Q: What surface does the binder cover on this target, a SpoU-type tRNA/rRNA methyltransferase domain from Thermoproteota?

A: Mostly helices. One stretch of the target runs from A132 to R147 and is largely nonpolar, another includes D18, L22 and S25, and a neighboring loop carries M127 and Y129. The 69-residue minibinder meets them mainly with its first and third helices. Every structure and binding outcome here is computed, and none is measured.

Q: The target sequence is MNLSVIFYHPKNPQNLHDVAALAASLRARLYVVPRPGVDYKLEMLQGRLRSRLVMVGSLAEAVDRIGDANYIVLETYGNKYLHEVKMEGDSIVLVIGAEDYGIPPSLLEALKRPVTVAKIPTAVQGMSYNVAASLAMALYEVYRRLRAGSP

The starting binder is DEDEKIEELFELFFEAVELLSSDDEDADEKIEEKLKRMKELSEEVDFELGEAIIRFVERQFRRRLRRRR

Modelled complex:
Amino acid sequence: MNLSVIFYHPKNPQNLHDVAALAASLRARLYVVPRPGVDYKLEMLQGRLRSRLVMVGSLAEAVDRIGDANYIVLETYGNKYLHEVKMEGDSIVLVIGAEDYGIPPSLLEALKRPVTVAKIPTAVQGMSYNVAASLAMALYEVYRRLRAGSP
Amino acid sequence: DEDEKIEELFELFFEAVELLSSDDEDADEKIEEKLKRMKELSEEVDFELGEAIIRFVERQFRRRLRRRR
């Protein structure tokens, strides 16, 4: 089973670095859609993590390169909680968005592949988790499913 | 059991993440206690994601402490 992460328009280099470390912990490939004008300070990232990182020009390009997969977008406007989402198939892609504006829904609607938009329950209504924390929680859901389904 | 330890590790992670956003006066002490327990659990299992989330919480906690001085 293949696992990938797409990080759309990271703002804070530290969040990108945290995301890279988290993705690597489950051997996921990290695709980054860079935000114009942001220096991600990749020279400060550990070489092992940097080698797993692929820069792409757009969300659509990332999706085109990954291909057939179960695409799960982590966003507060999702209609499903993450624990309710099916994580079936040979390939799972977790998509996280910009810290300040997430992923515009119109961008998701323009993709040629269906996506599932999932949210993570919060203890405080209206609160949103740091993007790396959200990813860590989603990676745990993938991990649990892999252990339960692993022959 | 190892699965129970991993589950507890993530329960502590979830709680720590919520505390990192909290204004509670006891939040810093609670985060520190949870980190200590997470590290103890992590030593009892072979769990790379667990190690990664511990380092993440440590980094976030250091940033929080610098801001709150």

Each round edits the parent, meaning the best design so far. Take E18D with F56H. The binder's E18 hydrogen-bonds to the target's Y129, and F56 rests against the target's D18, A132 and A133. Do these edits weaken the predicted hold?

A: Yes, the modelled hold weakens, so the parent stays. The new aspartate keeps the hydrogen bond, but H56 only grazes its neighbors. Histidine is smaller and more polar than phenylalanine, and probably covers the two alanines less well.

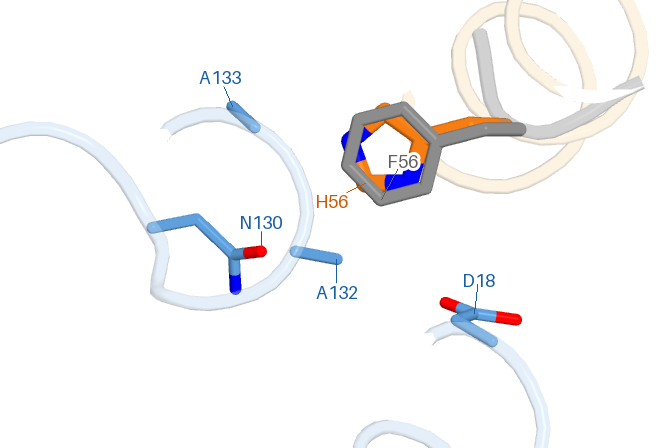
F56H beside the target's D18, N130, A132 and A133, with the old side chain gray, the new one orange and target residues blue. In every panel, a dashed line is a polar contact in that particular model; the text counts only contacts that most of the models share.

Q: Next come E18Y and R59N. E18 bonds to the target's Y129, and R59 in helix 3 forms a salt bridge with the target's D18. A gain or a loss?

A: Neither is predicted, and the parent stands. Y18 trades the hydrogen bond for contact with the target's V124 and M127, while N59 hardly reaches the target's Q14 and D18. New nonpolar contact may offset the lost polar pairings.

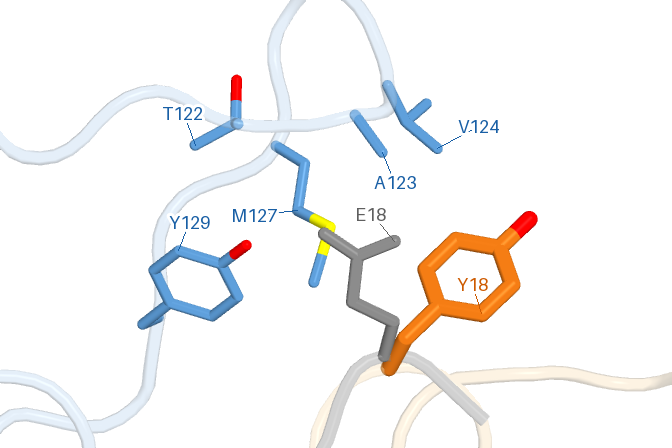
E18Y with the target's T122, A123, V124, M127 and Y129.

Q: F13 in helix 1 lies against the target's A133, A136 and M137, and F47, in a binder loop, against the target's Y143. What is expected from F13L with F47H?

A: Binding is likely much impaired, and both edits are dropped. No reliable bound arrangement emerges, so there are no new contacts to read. Altering two aromatic contacts at once may remove too much support.

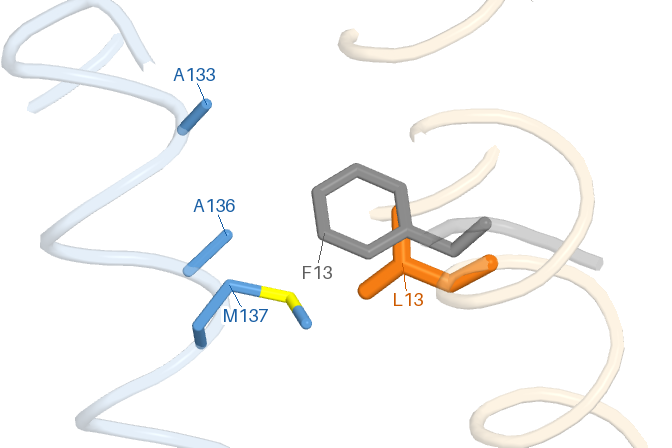
F13L with the target's A133, A136 and M137.

Q: At the end of helix 1, S21 touches the target's M127, and S22 has no stable partner. Tighter or looser after S21I and S22I?

A: Tighter, by prediction, and this becomes the parent. I21 meets the target's T122 and Y129, and I22 meets its V124. Branched nonpolar side chains plausibly cover this loop better than small, polar serines.

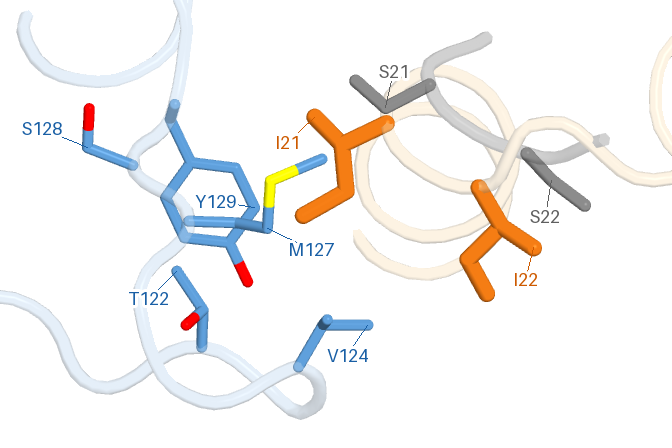
S21I and S22I with the target's T122, V124, M127, S128 and Y129.

Q: In helix 1, I6 contacts the target's Y143 and F14 its M137. Is binding lower or higher after I6W and F14Y?

A: Computed binding is lower, so neither is kept. W6 adds a hydrogen bond to Y143, Y14 stays on M137, and the binder's Q60 and R63 bond to the target's D18 and Q14. However, F13 loses the target's A133. The bulkier side chains may shift the helix in a way that extra hydrogen bonds cannot repay.

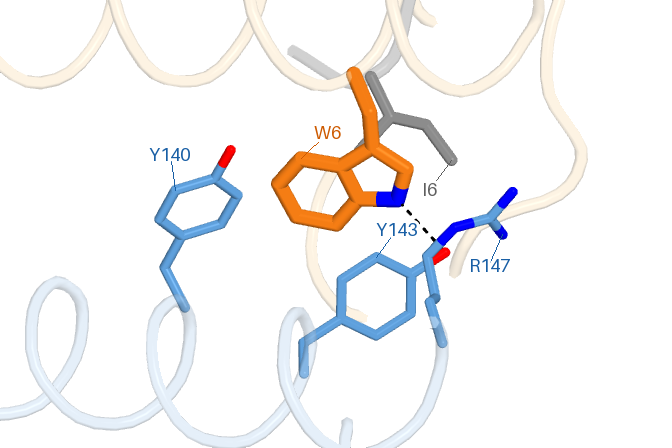
I6W with the target's Y140, Y143 and R147.

Q: D3, early in helix 1, forms a salt bridge with the target's R147, and F13 covers the target's A133 and A136. Do D3K and F13M reduce the hold?

A: Yes, the predicted hold is reduced, and the parent remains. K3 has no lasting contact, and M13 only brushes the target's A136 and M137, although the binder's I53 now reaches A136. Lysine puts like charge near the arginine and methionine lacks a broad ring, so either could be responsible.

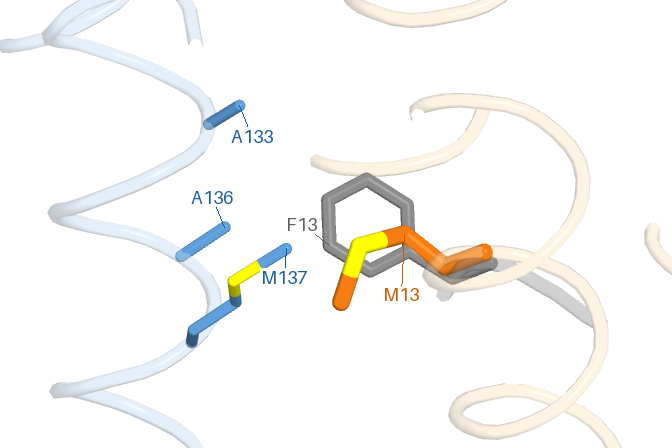
F13M with the target's A133, A136 and M137.

Q: V17 sits against the target's Y129, A133 and M137, and E18 bonds to that same tyrosine. Would V17N with E18D be a gain or a loss?

A: A predicted gain, and both edits carry forward. N17 retains Y129 and M137. The binder's D18 nestles against the target's A123 and Y129, hydrogen-bonding to the backbone of A123 as well as to the tyrosine. The shorter acid may suit the loop here, but E18D also appeared in round one's loss, so it cannot take the credit alone.

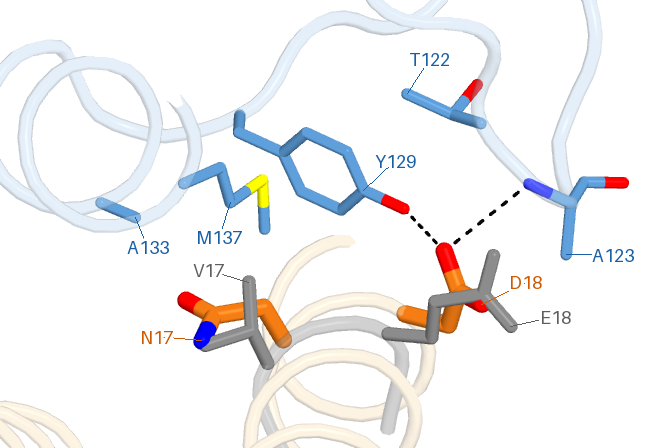
V17N and E18D with the target's T122, A123, Y129, A133 and M137.

Q: F13 covers the target's A133, A136 and M137, while L49 in helix 3 touches its S25 and L139. How should F13L with L49M compare with the parent?

A: It is likely far weaker and is discarded. M49 keeps both contacts and adds the target's L26, but L13 scarcely reaches A136, and the binder's D18 loses its backbone bond. Leucine probably leaves the space vacated by the ring underfilled.

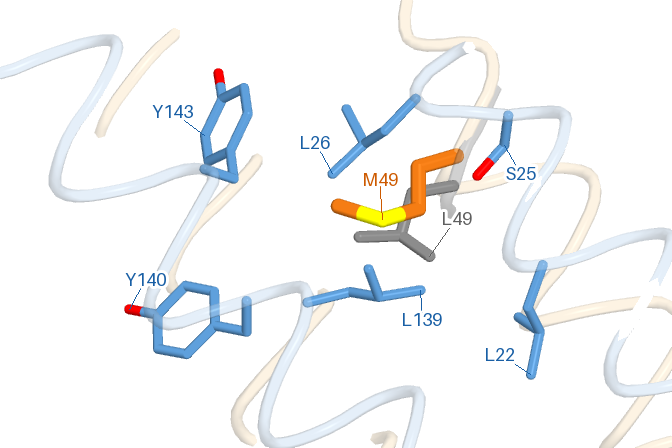
L49M with the target's L22, S25, L26, L139, Y140 and Y143.

Q: F14 touches the target's M137, and A52 in helix 3 touches the target's L22. Tighter or looser with F14L and A52I?

A: Neither, really, in the prediction, so the parent stays. L14 keeps M137, I52 adds the target's A21, and the binder's F10 gains the target's A136 and M137. Meanwhile L49 leaves the target's S25 and F56 leaves the target's D18. These changes may cancel out.

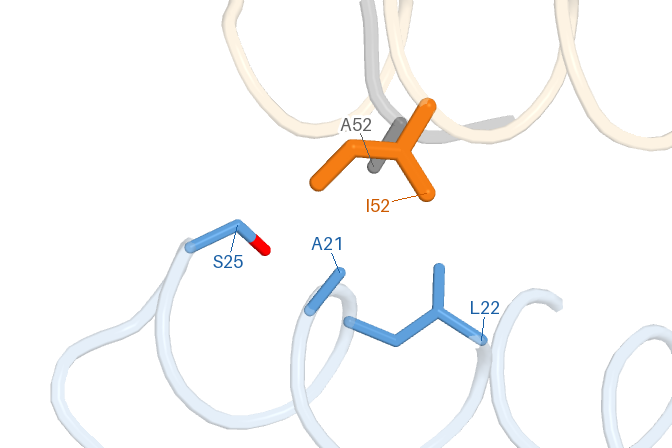
A52I with the target's A21, L22 and S25.

Q: F13Y and F14Y each add a hydroxyl. F13 meets the target's A133, A136 and M137, and F14 meets M137. Lower or higher binding?

A: Lower, as modelled, and the edits are set aside. Both rings still contact M137, and Y13 keeps A136 and hydrogen-bonds to the backbone of A133. Burying hydroxyls against this nonpolar surface may cost more than that bond returns.

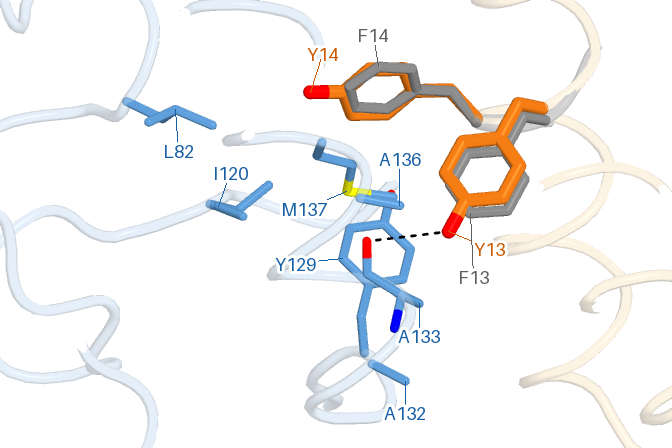
F13Y and F14Y with the target's L82, I120, Y129, A132, A133, A136 and M137.

Q: I6 leans on the target's Y143, and F13 on its A133, A136 and M137. Do I6V and F13E loosen the hold?

A: Yes, the predicted hold falls sharply, and the parent is retained. V6 still touches Y143, but E13 makes only glancing contact. A charge on this nonpolar patch is the likely problem. Other contacts rearrange, including a new salt bridge from the binder's E2 to the target's R147, without rescuing the design.

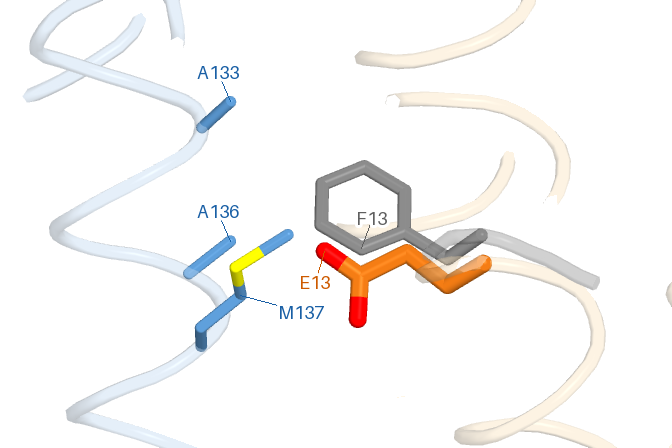
F13E with the target's A133, A136 and M137.

Q: N17 contacts the target's Y129 and M137, and the binder's D18 bonds to the target's A123 and Y129. Is N17E with D18G a gain or a loss?

A: Neither is expected, so nothing carries forward. G18 loses both hydrogen bonds, while E17 adds the target's A133. Elsewhere some contacts vanish and others form, such as F14 with the target's Y129. The hydrogen bonds appear replaceable, perhaps by this extra packing.

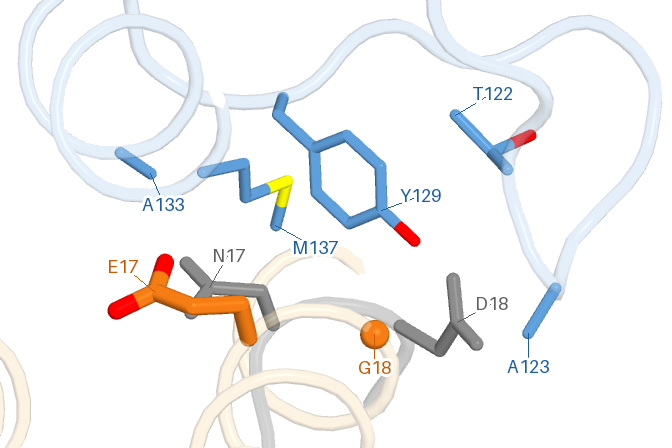
N17E and D18G with the target's T122, A123, Y129, A133 and M137.

Q: With F14 on the target's M137 and A52 on its L22, what is the expected outcome of F14V and A52L?

A: Binding is likely improved, making this the new parent. V14 keeps M137, L52 spans the target's A21 and L22, and I6 gains the target's Y140. L49 again leaves the target's S25, and F56 the target's D18. Leucine may suit helix 3 better than isoleucine, but the contacts resemble those of F14L with A52I and do not clearly explain the difference.

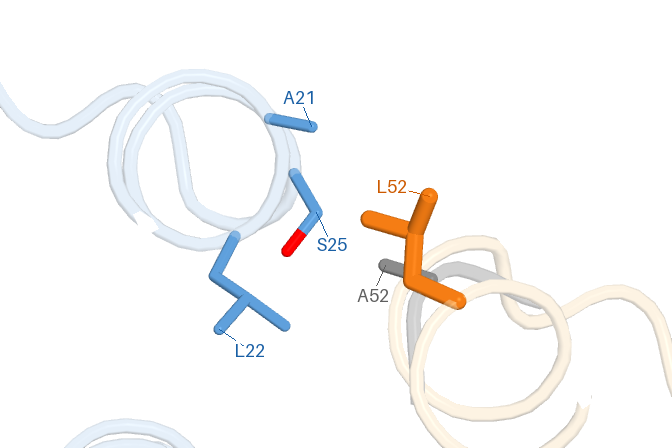
A52L with the target's A21, L22 and S25.

Q: D3 pairs with the target's R147, and E51 in helix 3 has no regular target contact. Tighter or looser after D3E and E51T?

A: Predicted binding is about level, and the parent stands. E3 only skims R147, and T51 finds no partner. That suggests this salt bridge at the edge contributes little.

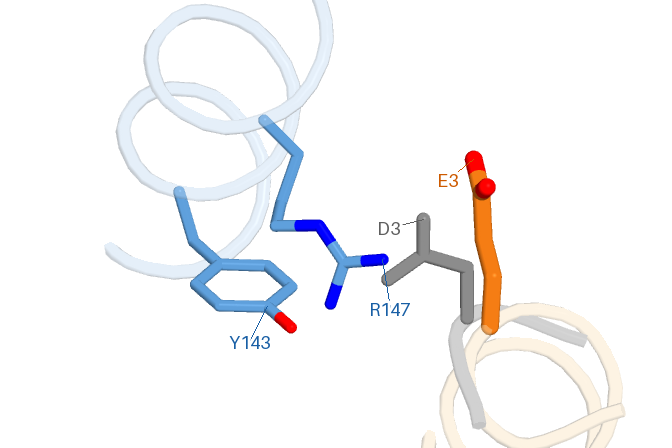
D3E with the target's Y143 and R147.

Q: E7 in helix 1 just brushes the target's Y140, and F47 rests on its Y143. Is binding lower or higher after E7Q and F47P?

A: Much lower in the prediction, so both are rejected. Q7 brushes Y140 as before, but P47 loses touch with the target, and L49 loses the target's L139. Proline removes the aromatic ring and restricts the backbone, which may displace the start of helix 3.

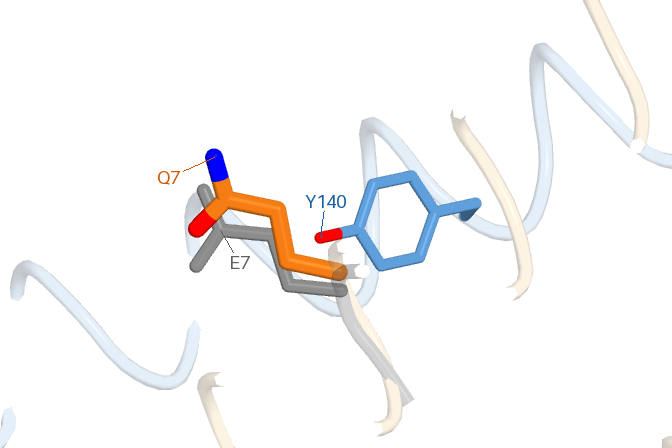
E7Q with the target's Y140.

Q: K36 and E44 lie in helix 2, and neither holds a target contact. Do K36N and E44Q reduce the hold?

A: No, the computed hold is essentially unaffected, and the parent stays. N36 and Q44 are also off the interface, which probably explains why removing their charges matters little.

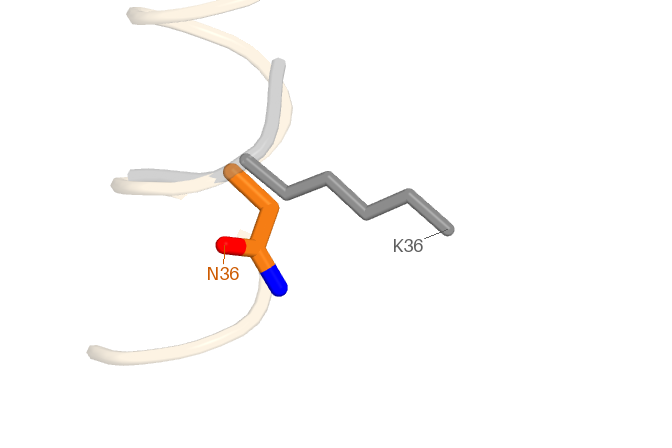
K36N, with no target residue near enough to be drawn.

Q: Now D3E comes with I54T. D3 pairs with the target's R147, and I54 in helix 3 has no consistent target contact. Gain or loss?

A: Neither is predicted, and the edits are not kept. This time E3 lies against R147 and retains the salt bridge, T54 stays clear of the target, and I6 loses the target's Y143. Either acid seems acceptable at position 3.

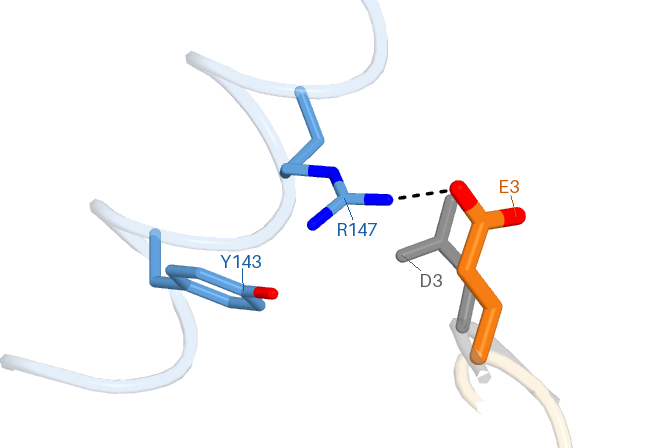
D3E with the target's Y143 and R147.

Q: E7 lightly touches the target's Y140. The binder's E48 in helix 3 contacts the target's S25 and forms a salt bridge with the target's R48. What is expected from E7Q with E48R?

A: Binding is likely severely impaired, with no trustworthy bound structure, so the parent remains. Placing arginine opposite arginine plausibly turns attraction into repulsion. However, E7Q appears in two large losses and is never tried alone, so it may contribute.

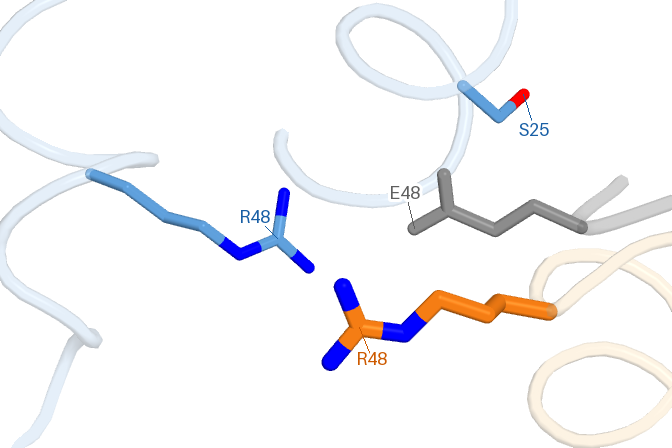
E48R with the target's S25 and R48, with the variant overlaid on the earlier design's pose.

Q: Which design is best overall?

A: The one from round thirteen, carrying F14V, N17 in place of V17, E18D, S21I, S22I and A52L. Its predicted binding is far better than that of the start, and its interface is modelled with confidence.

Its sequence is DEDEKIEELFELFVEANDLLIIDDEDADEKIEEKLKRMKELSEEVDFELGELIIRFVERQFRRRLRRRR

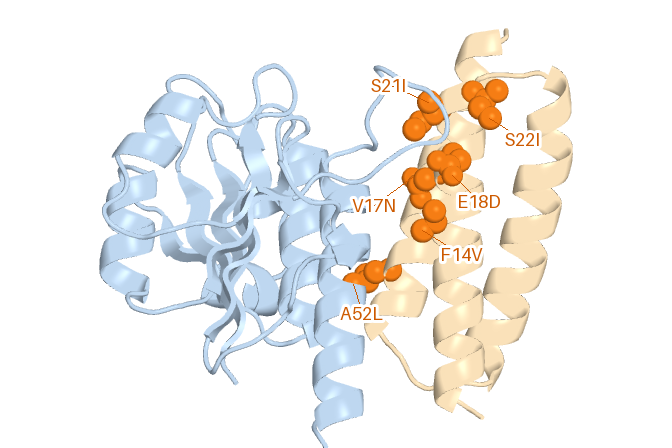
The final complex, with the target pale blue, the binder pale orange and side chains that differ from the start as orange spheres.

Q: What does this target want from a binder?

A: The predictions favor a nonpolar center with polar partners around it, though paired edits leave individual contributions uncertain. They point most consistently to phenylalanine at binder position 13, over the target's A133, A136 and M137. Every design with leucine, methionine, tyrosine or glutamate there fares worse. They also favor F47 against the target's Y143 and F56 over its A132 and A133. The binder's I6, F10 and L49 complete the cover of the target's L139, Y140 and Y143.

The favored pairs are isoleucines at binder positions 21 and 22 by the target's loop, N17 with D18 beside that loop, and V14 with L52 against the target's M137, A21 and L22. At the rim, the best design keeps acids at 3 and 48 facing target arginines, and R59 facing the target's D18, though the bridges from 3 and 59 seem dispensable.

The predictions argue against like charges facing each other, histidine or proline in place of the aromatic contacts, and added bulk or hydroxyls at positions 6, 13 and 14, even when a new hydrogen bond forms.